# Side-chain changes in a nanobody against a bacterial gamma-butyrobetaine hydroxylase-like domain

The target is a bacterial gamma-butyrobetaine hydroxylase-like N-terminal domain-containing protein.

Target sequence: MSFWDRIKPTERPLSATEAETSADGLHLRLLWEDGLKTDTSAQHLRQQCPCAGCVDEWTNKRTLDASQVPASLRITQVQPVGNYALSFVFSDGHSTGIYPWKLLRELTQPRG

Starting nanobody, numbered sequentially along the chain: EVQLVESGGGLVQAGGSLRLSCVASGIIVSESNVAWYRQPPGNERDWVATIGPHIIIRADSVKGRFTVSRDNAKNTLYLQMNSLEPEDTATYYCWDEGNDIWGQGTLVTVSS

Folding the sequences together gives this model.
């Protein structure tokens, strides 16, 4: 066991190597570099949008009422942001969220 | 000067295949986020797929039929289109996100 094995490297954010939306736009599916496959609904992503329009900077509470996000909300575009995040365009026109890989991993659920 | 030049479009019967090319200059494709879009006659441009340095993202409407790839030595992005349907009829464009530059497009017509 080397000395370096005792000092864990900083946990680098795992990133996705493939992303796709479902045919109806209701789901984001990711293949991660460690082989994990995850599925997250467009509704959940929108409800958890981290942008300043969705999270009050003073109270740290969401300004978006989650109950107002319909289950029929779709993802219409997915784009990488540098090498560290994804952004989405939603069917309600909202597009200001930047979702770092760590956030995406936390929001997604494993898919078999 | 950044330029993107699409080619490979044409008339093809339903069920057929085409490979589109997007030759880039002024950027390094392997270090860029570059996308395919399509514009059906009389409609807005629709996102098809994006390839970044480390991730591939596809709209699921084309999953299993279209494959995006690149040849770094030729600085060229490809869209391999299989099992074409009349609904795939469109002008296909490549787009460089970093500079917001579009190619001139290549027309694909799929006959029944």
């Amino acid at each position: 066991m080397s000395f370096w094995d005792r000092i864990k490297p900083t946990e680098r954010p795992l990133s996705a190597t493939e992303a796709e939306t479902s045919a109806d736009g209701l789901h984001l599916r990711l293949l991660w570099e460690d082989g994990l496959k995850t599925d997250t609904s467009a509704q959940h992503l929108r409800q958890q949008c981290p942008c300043a329009g969705c999270v009050d900077e003073w109270t740290n509470k969401r300004t978006l009422d989650a109950s107002q996000v319909p289950a029929s909300l779709r993802i219409t575009q997915v784009q990488p942001v540098g090498n560290y995040a994804l952004s989405f365009v939603f069917s309600d026109g909202h597009s200001t969220g930047i979702y770092p890989w760590k956030l995406l991993r936390e929001l997604t659920q494993p898919r078999g | 000067e950044v330029q993107l030049v699409e080619s490979g479009g044409g008339l093809v019967q339903a069920g057929g295949s085409l490979r589109l090319s997007c030759v880039a200059s002024g950027i390094i494709v392997s270090e860029s986020n570059v996308a395919w879009y399509r514009q059906p006659p009389g409609n807005e441009r629709d996102w098809v797929a994006t390839i970044g340095p480390h991730i591939i993202i596809r709209a699921d409407s084309v999953k299993g039929r279209f494959t995006v790839s690149r040849d770094n030595a030729k600085n060229t992005l490809y869209l391999q289109m299989n099992s074409l349907e009349p609904e795939d009829t469109a002008t296909y464009y490549c787009w460089d996100e970093g500079n917001d530059i579009w190619g001139q497009g290549t027309l694909v017509t799929v006959s029944s």

All structures and effects described here are computed predictions, and none has been checked by experiment.

## Round 1: I56V and R58K

Together, these CDR2 changes are predicted to leave binding about the same. Val56 keeps the backbone hydrogen bonds of Ile56 to target Thr17 and Ala19, as suits another β-branched residue.

Arg58 forms salt bridges with target Glu18 and Glu20 and backbone bonds with Ala19 and Thr21, whereas Lys58 only grazes this strand. A like-charge contact between binder Asp60 and target Glu20 also disappears, which may partly offset the loss. The starting design remains the parent sequence.

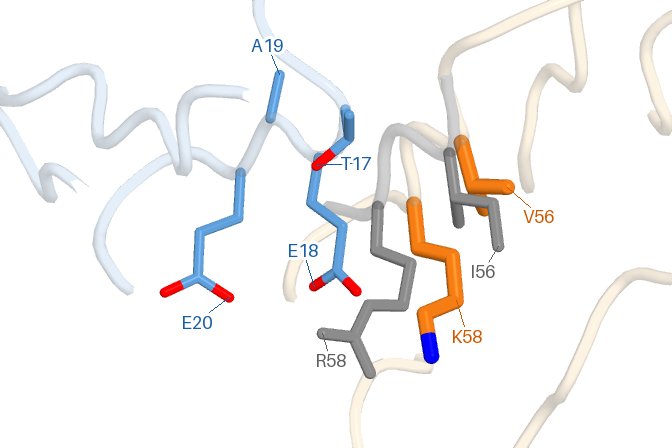
R58K and I56V beside target Thr17 to Glu20, with old side chains in gray, new ones in orange and target residues in blue. In every panel, a dashed line is a polar contact in that particular model; the description keeps to bonds found in a majority of the models.

## Round 2: I56E, I57D and R58K

This combination is predicted to impair binding severely and is discarded. The variant cannot be placed reliably on the target, so its contacts are unknown. Ile57 normally rests against target Ala19, Val78, Gln79 and Pro80, and burying a carboxylate on this largely nonpolar patch is probably costly, although the round does not isolate that change.

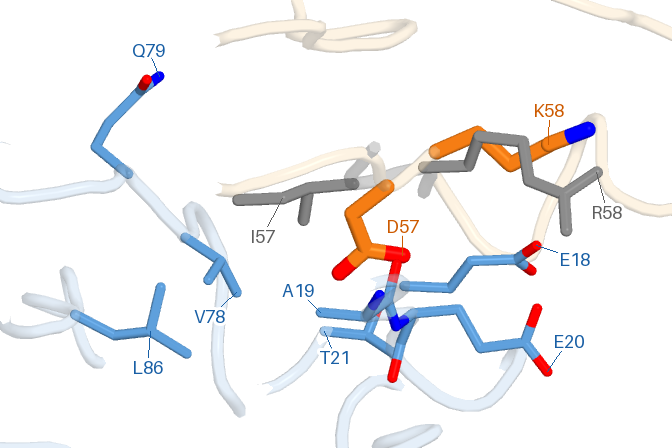
I57D and R58K laid onto the parent's pose, near target Glu18 to Thr21, Val78, Gln79 and Leu86.

## Round 3: I57L

I57L is predicted to improve binding and enters the parent sequence. Leucine retains the packing against target Ala19, Val78 and Pro80 but gives up Gln79. Its shape may fit the patch more comfortably, though the contacts alone do not explain the gain.

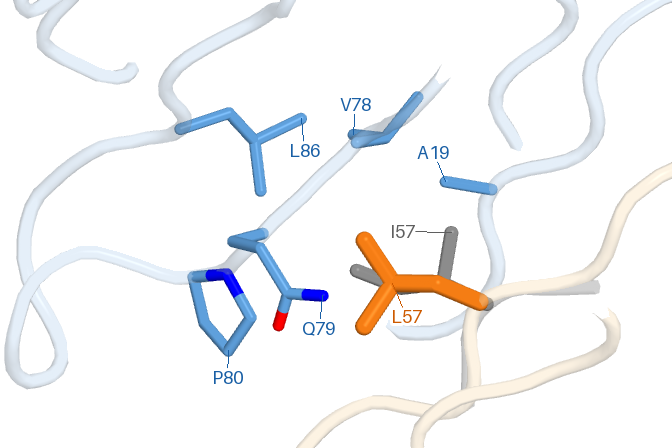
I57L among target Ala19, Val78, Gln79, Pro80 and Leu86.

## Round 4: T50S

The T50S variant is predicted to bind more weakly, so Thr50 stays. In the parent, this CDR2 threonine lies against target Pro80. Serine lacks its methyl group and instead hydrogen-bonds to target Gln79. Binder Asn33 and Asp60 gain contacts with target Gly82 and Ala23, respectively, but these apparently do not make up for the lost cover over the proline ring.

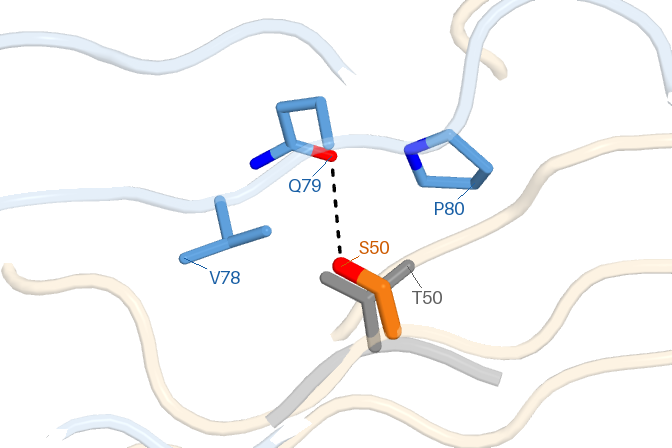
T50S next to target Val78, Gln79 and Pro80.

## Round 5: H54K, L57T and A59D

These three CDR2 changes are predicted to stabilize the complex, and all are carried forward. Thr57 keeps leucine's packing against target Ala19, Val78 and Pro80 and adds a hydrogen bond to the Val78 backbone. Asp59 hydrogen-bonds to target Thr21, which alanine scarcely reaches.

Lys54 has only glancing contacts, where histidine rests against target Asn83. Elsewhere, binder Asn33 gains a hydrogen bond to the backbone of target Pro80. The added polar bonds plausibly account for the gain, but no single change can be credited.

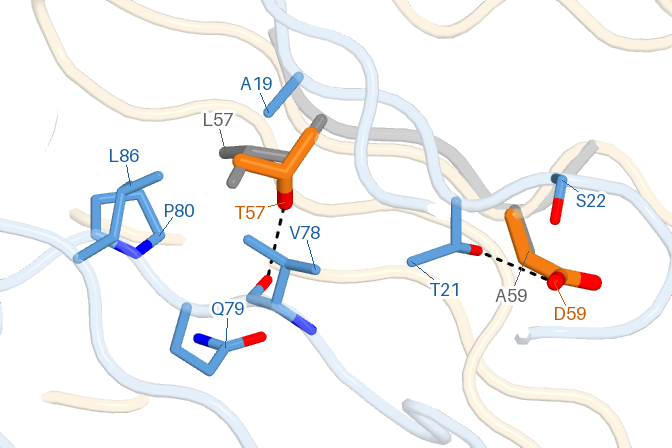
L57T and A59D with nearby target residues, including Ala19, Thr21, Val78 and Pro80.

## Round 6: V34L, G52A and D100N

This set is predicted to diminish binding sharply and is dropped. Ala52 adds packing against target Pro80 that glycine lacks, while binder Asn33 loses its own packing there. Positions 34 in CDR1 and 100 in CDR3 have no lasting target contact before or after. The contacts do not explain so large a loss; position 34 usually faces the nanobody core, so an indirect effect on loop shape is possible.

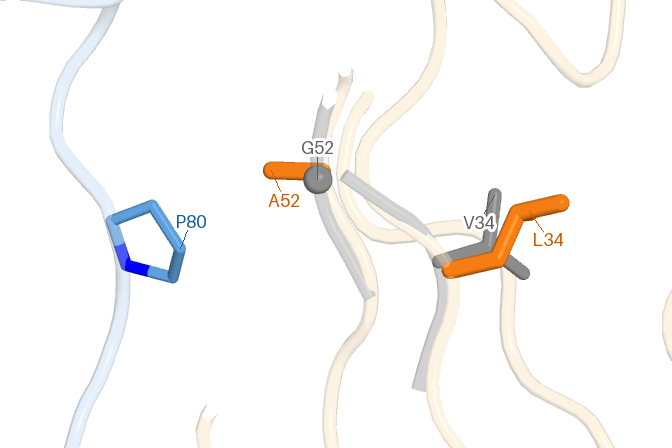
G52A and V34L shown with target Pro80.

## Round 7: I56T and W95F

This pair is predicted to have little effect on binding, and the parent sequence is retained. Thr56, also β-branched, preserves the backbone bonds to target Thr17 and Ala19. In CDR3, Phe95 loses the marginal contacts of Trp95 with target Gln77 and Gln79, suggesting that they contribute little.

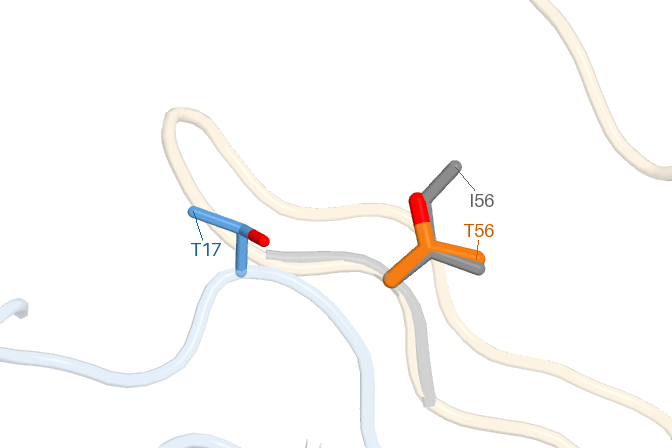
I56T beside target Thr17.

## Round 8: N33L and K54M

N33L with K54M is predicted to destabilize the complex greatly, and neither is kept. No dependable bound arrangement emerges. Leucine cannot reproduce the side-chain hydrogen bond from Asn33 to the backbone of target Pro80, whereas Lys54 has only faint contacts to lose. Position 33 is thus the likelier cause, though the two effects are not separated.

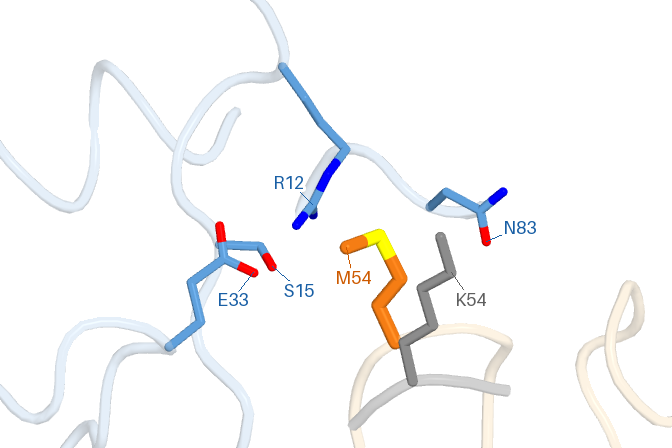
K54M with target Arg12, Ser15, Glu33 and Asn83.

## Round 9: I28T

Predicted binding is essentially unchanged by I28T, which is not adopted. Neither side chain at this CDR1 position engages the target steadily. The parent's salt bridge between binder Asp60 and target Arg29 is lost without evident cost.

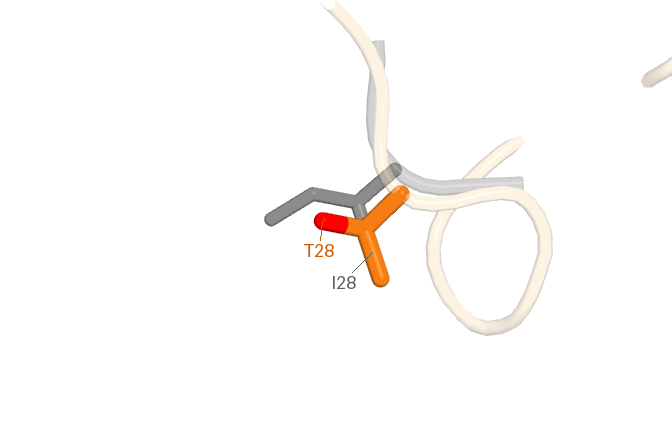
I28T, with no target residue close enough to be drawn.

## Round 10: R58H

With R58H, the nanobody is predicted to bind far more weakly, so Arg58 remains. Histidine keeps the backbone bonds to target Ala19 and Thr21, but the salt bridges to Glu18 and Glu20 give way to packing and a hydrogen bond to Glu18. Binder Asp60 loses its bridge to target Arg29, and gains elsewhere, including a bridge from binder Lys63 to target Glu20, do not compensate.

Because lysine is tolerated in round 1 even without salt bridges, positive charge near these glutamates may be what matters. Histidine is mostly neutral at physiological pH.

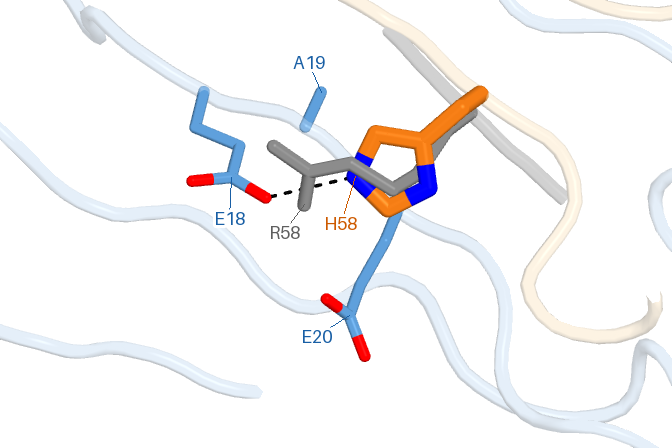
R58H facing target Glu18, Ala19 and Glu20.

## Round 11: N33M

N33M is predicted to impair binding heavily and is rejected. As in round 8, the nanobody has no reliable placement. Asparagine both touches target Pro80 and bonds to its backbone, so the two rounds suggest that a larger nonpolar side chain is a poor substitute for this compact amide.

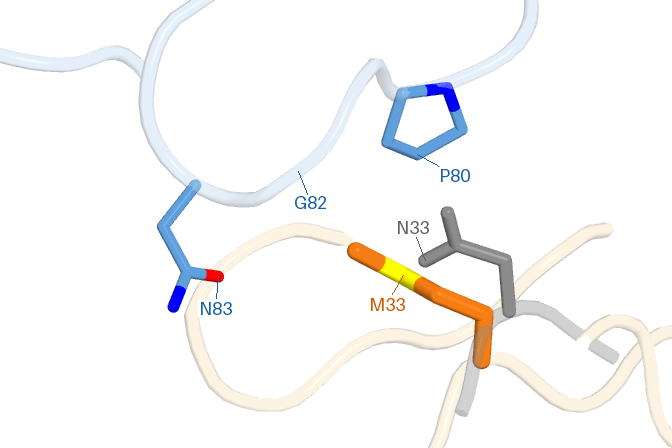
N33M near target Pro80, Gly82 and Asn83.

## Round 12: K54R

K54R is predicted to leave the complex about as stable as before, and Lys54 is retained. Arginine trades light contacts with target Ala16, Thr17 and Asn83 for proximity to the like-charged target Arg12. Binder Glu97 gains packing against target Gln79, while binder Asp60 loses its bridge to Arg29. These shifts appear either minor or mutually offsetting.

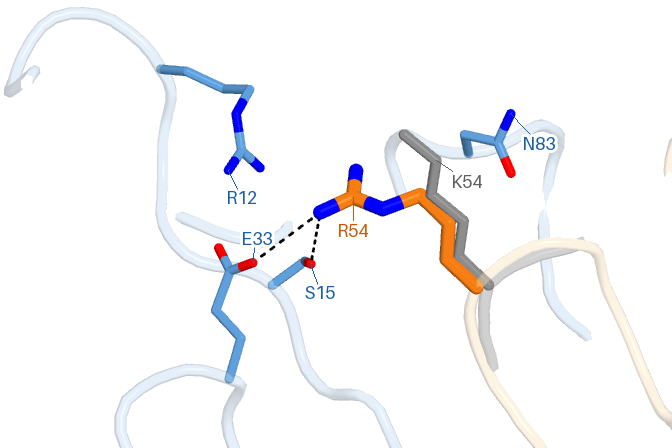
K54R with target Arg12, Ser15, Glu33 and Asn83.

## Round 13: I56E

On its own, I56E is predicted to diminish binding greatly and is not kept. The backbone bonds to target Thr17 and Ala19 survive, and a few contacts form elsewhere. However, binder Asp60 loses its backbone bond to target Thr21, its packing against Glu20 and its bridge to Arg29. Glutamate favors a strand less than isoleucine does and adds charge near an acidic target segment, so it may loosen the pairing farther along.

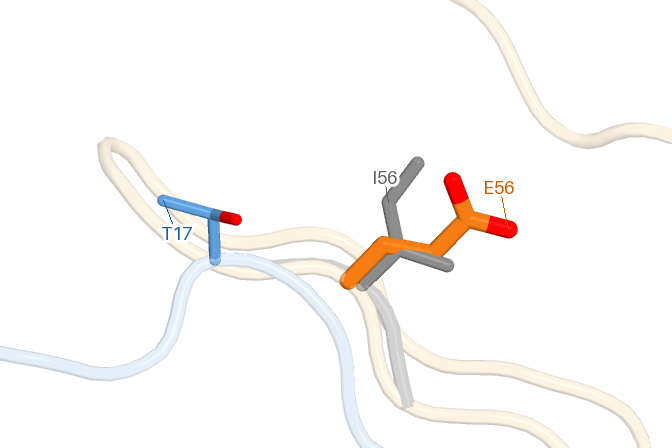
I56E beside target Thr17.

## Round 14: I56K

I56K is predicted to destabilize the complex severely, leaving Ile56 in place. Lys56 keeps the backbone bond to target Ala19 but loses the one to Thr17, and binder Asp60 again loses contacts with target Glu20 and Arg29. Both charges fare badly where valine and threonine are tolerated, which points to a preference for an uncharged, β-branched residue.

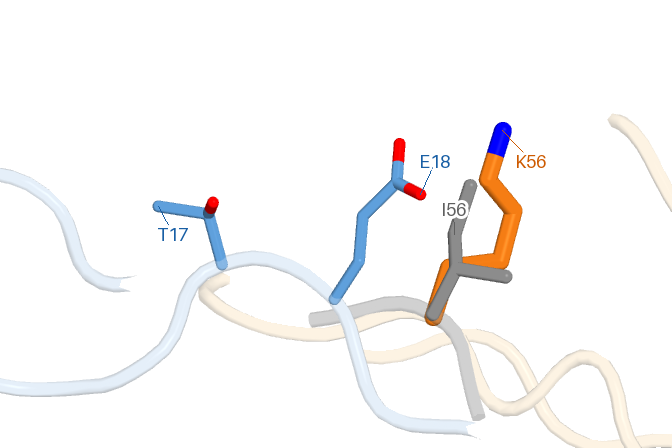
I56K beside target Thr17 and Glu18.

## Round 15: G52A and W95H

G52A with W95H is predicted to boost binding, and both join the parent sequence. Ala52 places a methyl group against target Pro80, while binder Asn33 loses its packing there but keeps its hydrogen bond. His95 lacks tryptophan's slight target contacts, yet binder Tyr37 now packs against target Gln77 and binder Glu97 hydrogen-bonds to it, perhaps because the smaller ring leaves room.

The credit cannot be divided between the two changes. The result does suggest that G52A alone does not account for the loss in round 6.

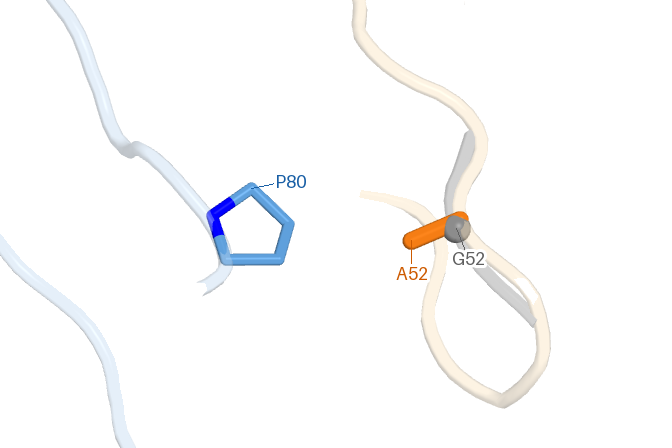
G52A next to target Pro80.

## Round 16: P53L and T57R

This variant is predicted to bind far more weakly and is discarded. Its position on the target is too uncertain to assign contacts. Arginine probably fits poorly where Thr57 nestles among target Ala19, Val78 and Pro80. Pro53 only brushes target Asn83, but replacing it could also alter the CDR2 turn.

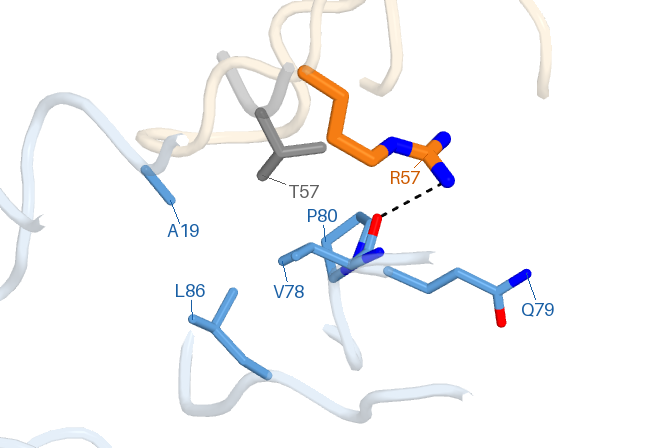
T57R with target Ala19, Val78, Gln79, Pro80 and Leu86.

## Combined changes: G52A, H54K, I57T, A59D and W95H

The best design is the parent sequence from round 15. It has a confidently modelled interface and is predicted to bind far more tightly than the starting nanobody.

Final sequence: EVQLVESGGGLVQAGGSLRLSCVASGIIVSESNVAWYRQPPGNERDWVATIAPKIITRDDSVKGRFTVSRDNAKNTLYLQMNSLEPEDTATYYCHDEGNDIWGQGTLVTVSS

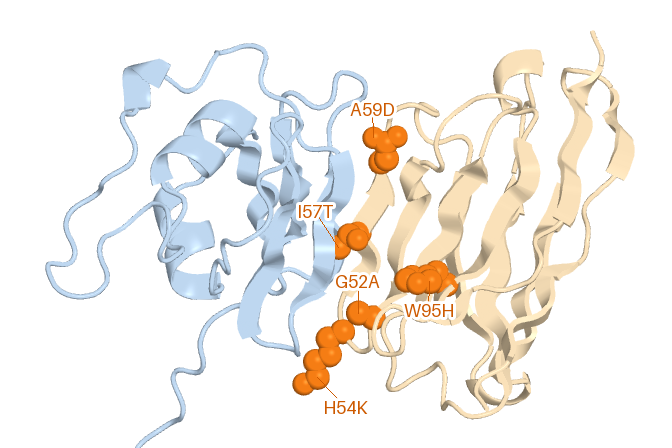
The final complex, with the target in pale blue, the binder in pale orange and side chains that differ from the start as orange spheres.

## What the predictions favor

The predictions favor a binder whose residues 56, 58 and 60 pair backbone to backbone with target Thr17, Ala19 and Thr21. Position 56 suits an uncharged, β-branched side chain, and position 58 a positive one near target Glu18 and Glu20. Binder Asp59 can add a hydrogen bond to Thr21.

Around target Pro80, close nonpolar packing is favored, supplied by binder Thr50, Ala52, Ile55 and Thr57, with Asn33 and Thr57 bonding to the target backbone. Binder Tyr37, Trp47 and Glu97 complete the interface around target Gln77.

Binder positions 28, 54 and 95 appear more permissive. The predictions argue against charge at 56 and probably 57, histidine at 58, larger nonpolar residues at 33, and trimming Thr50 to serine.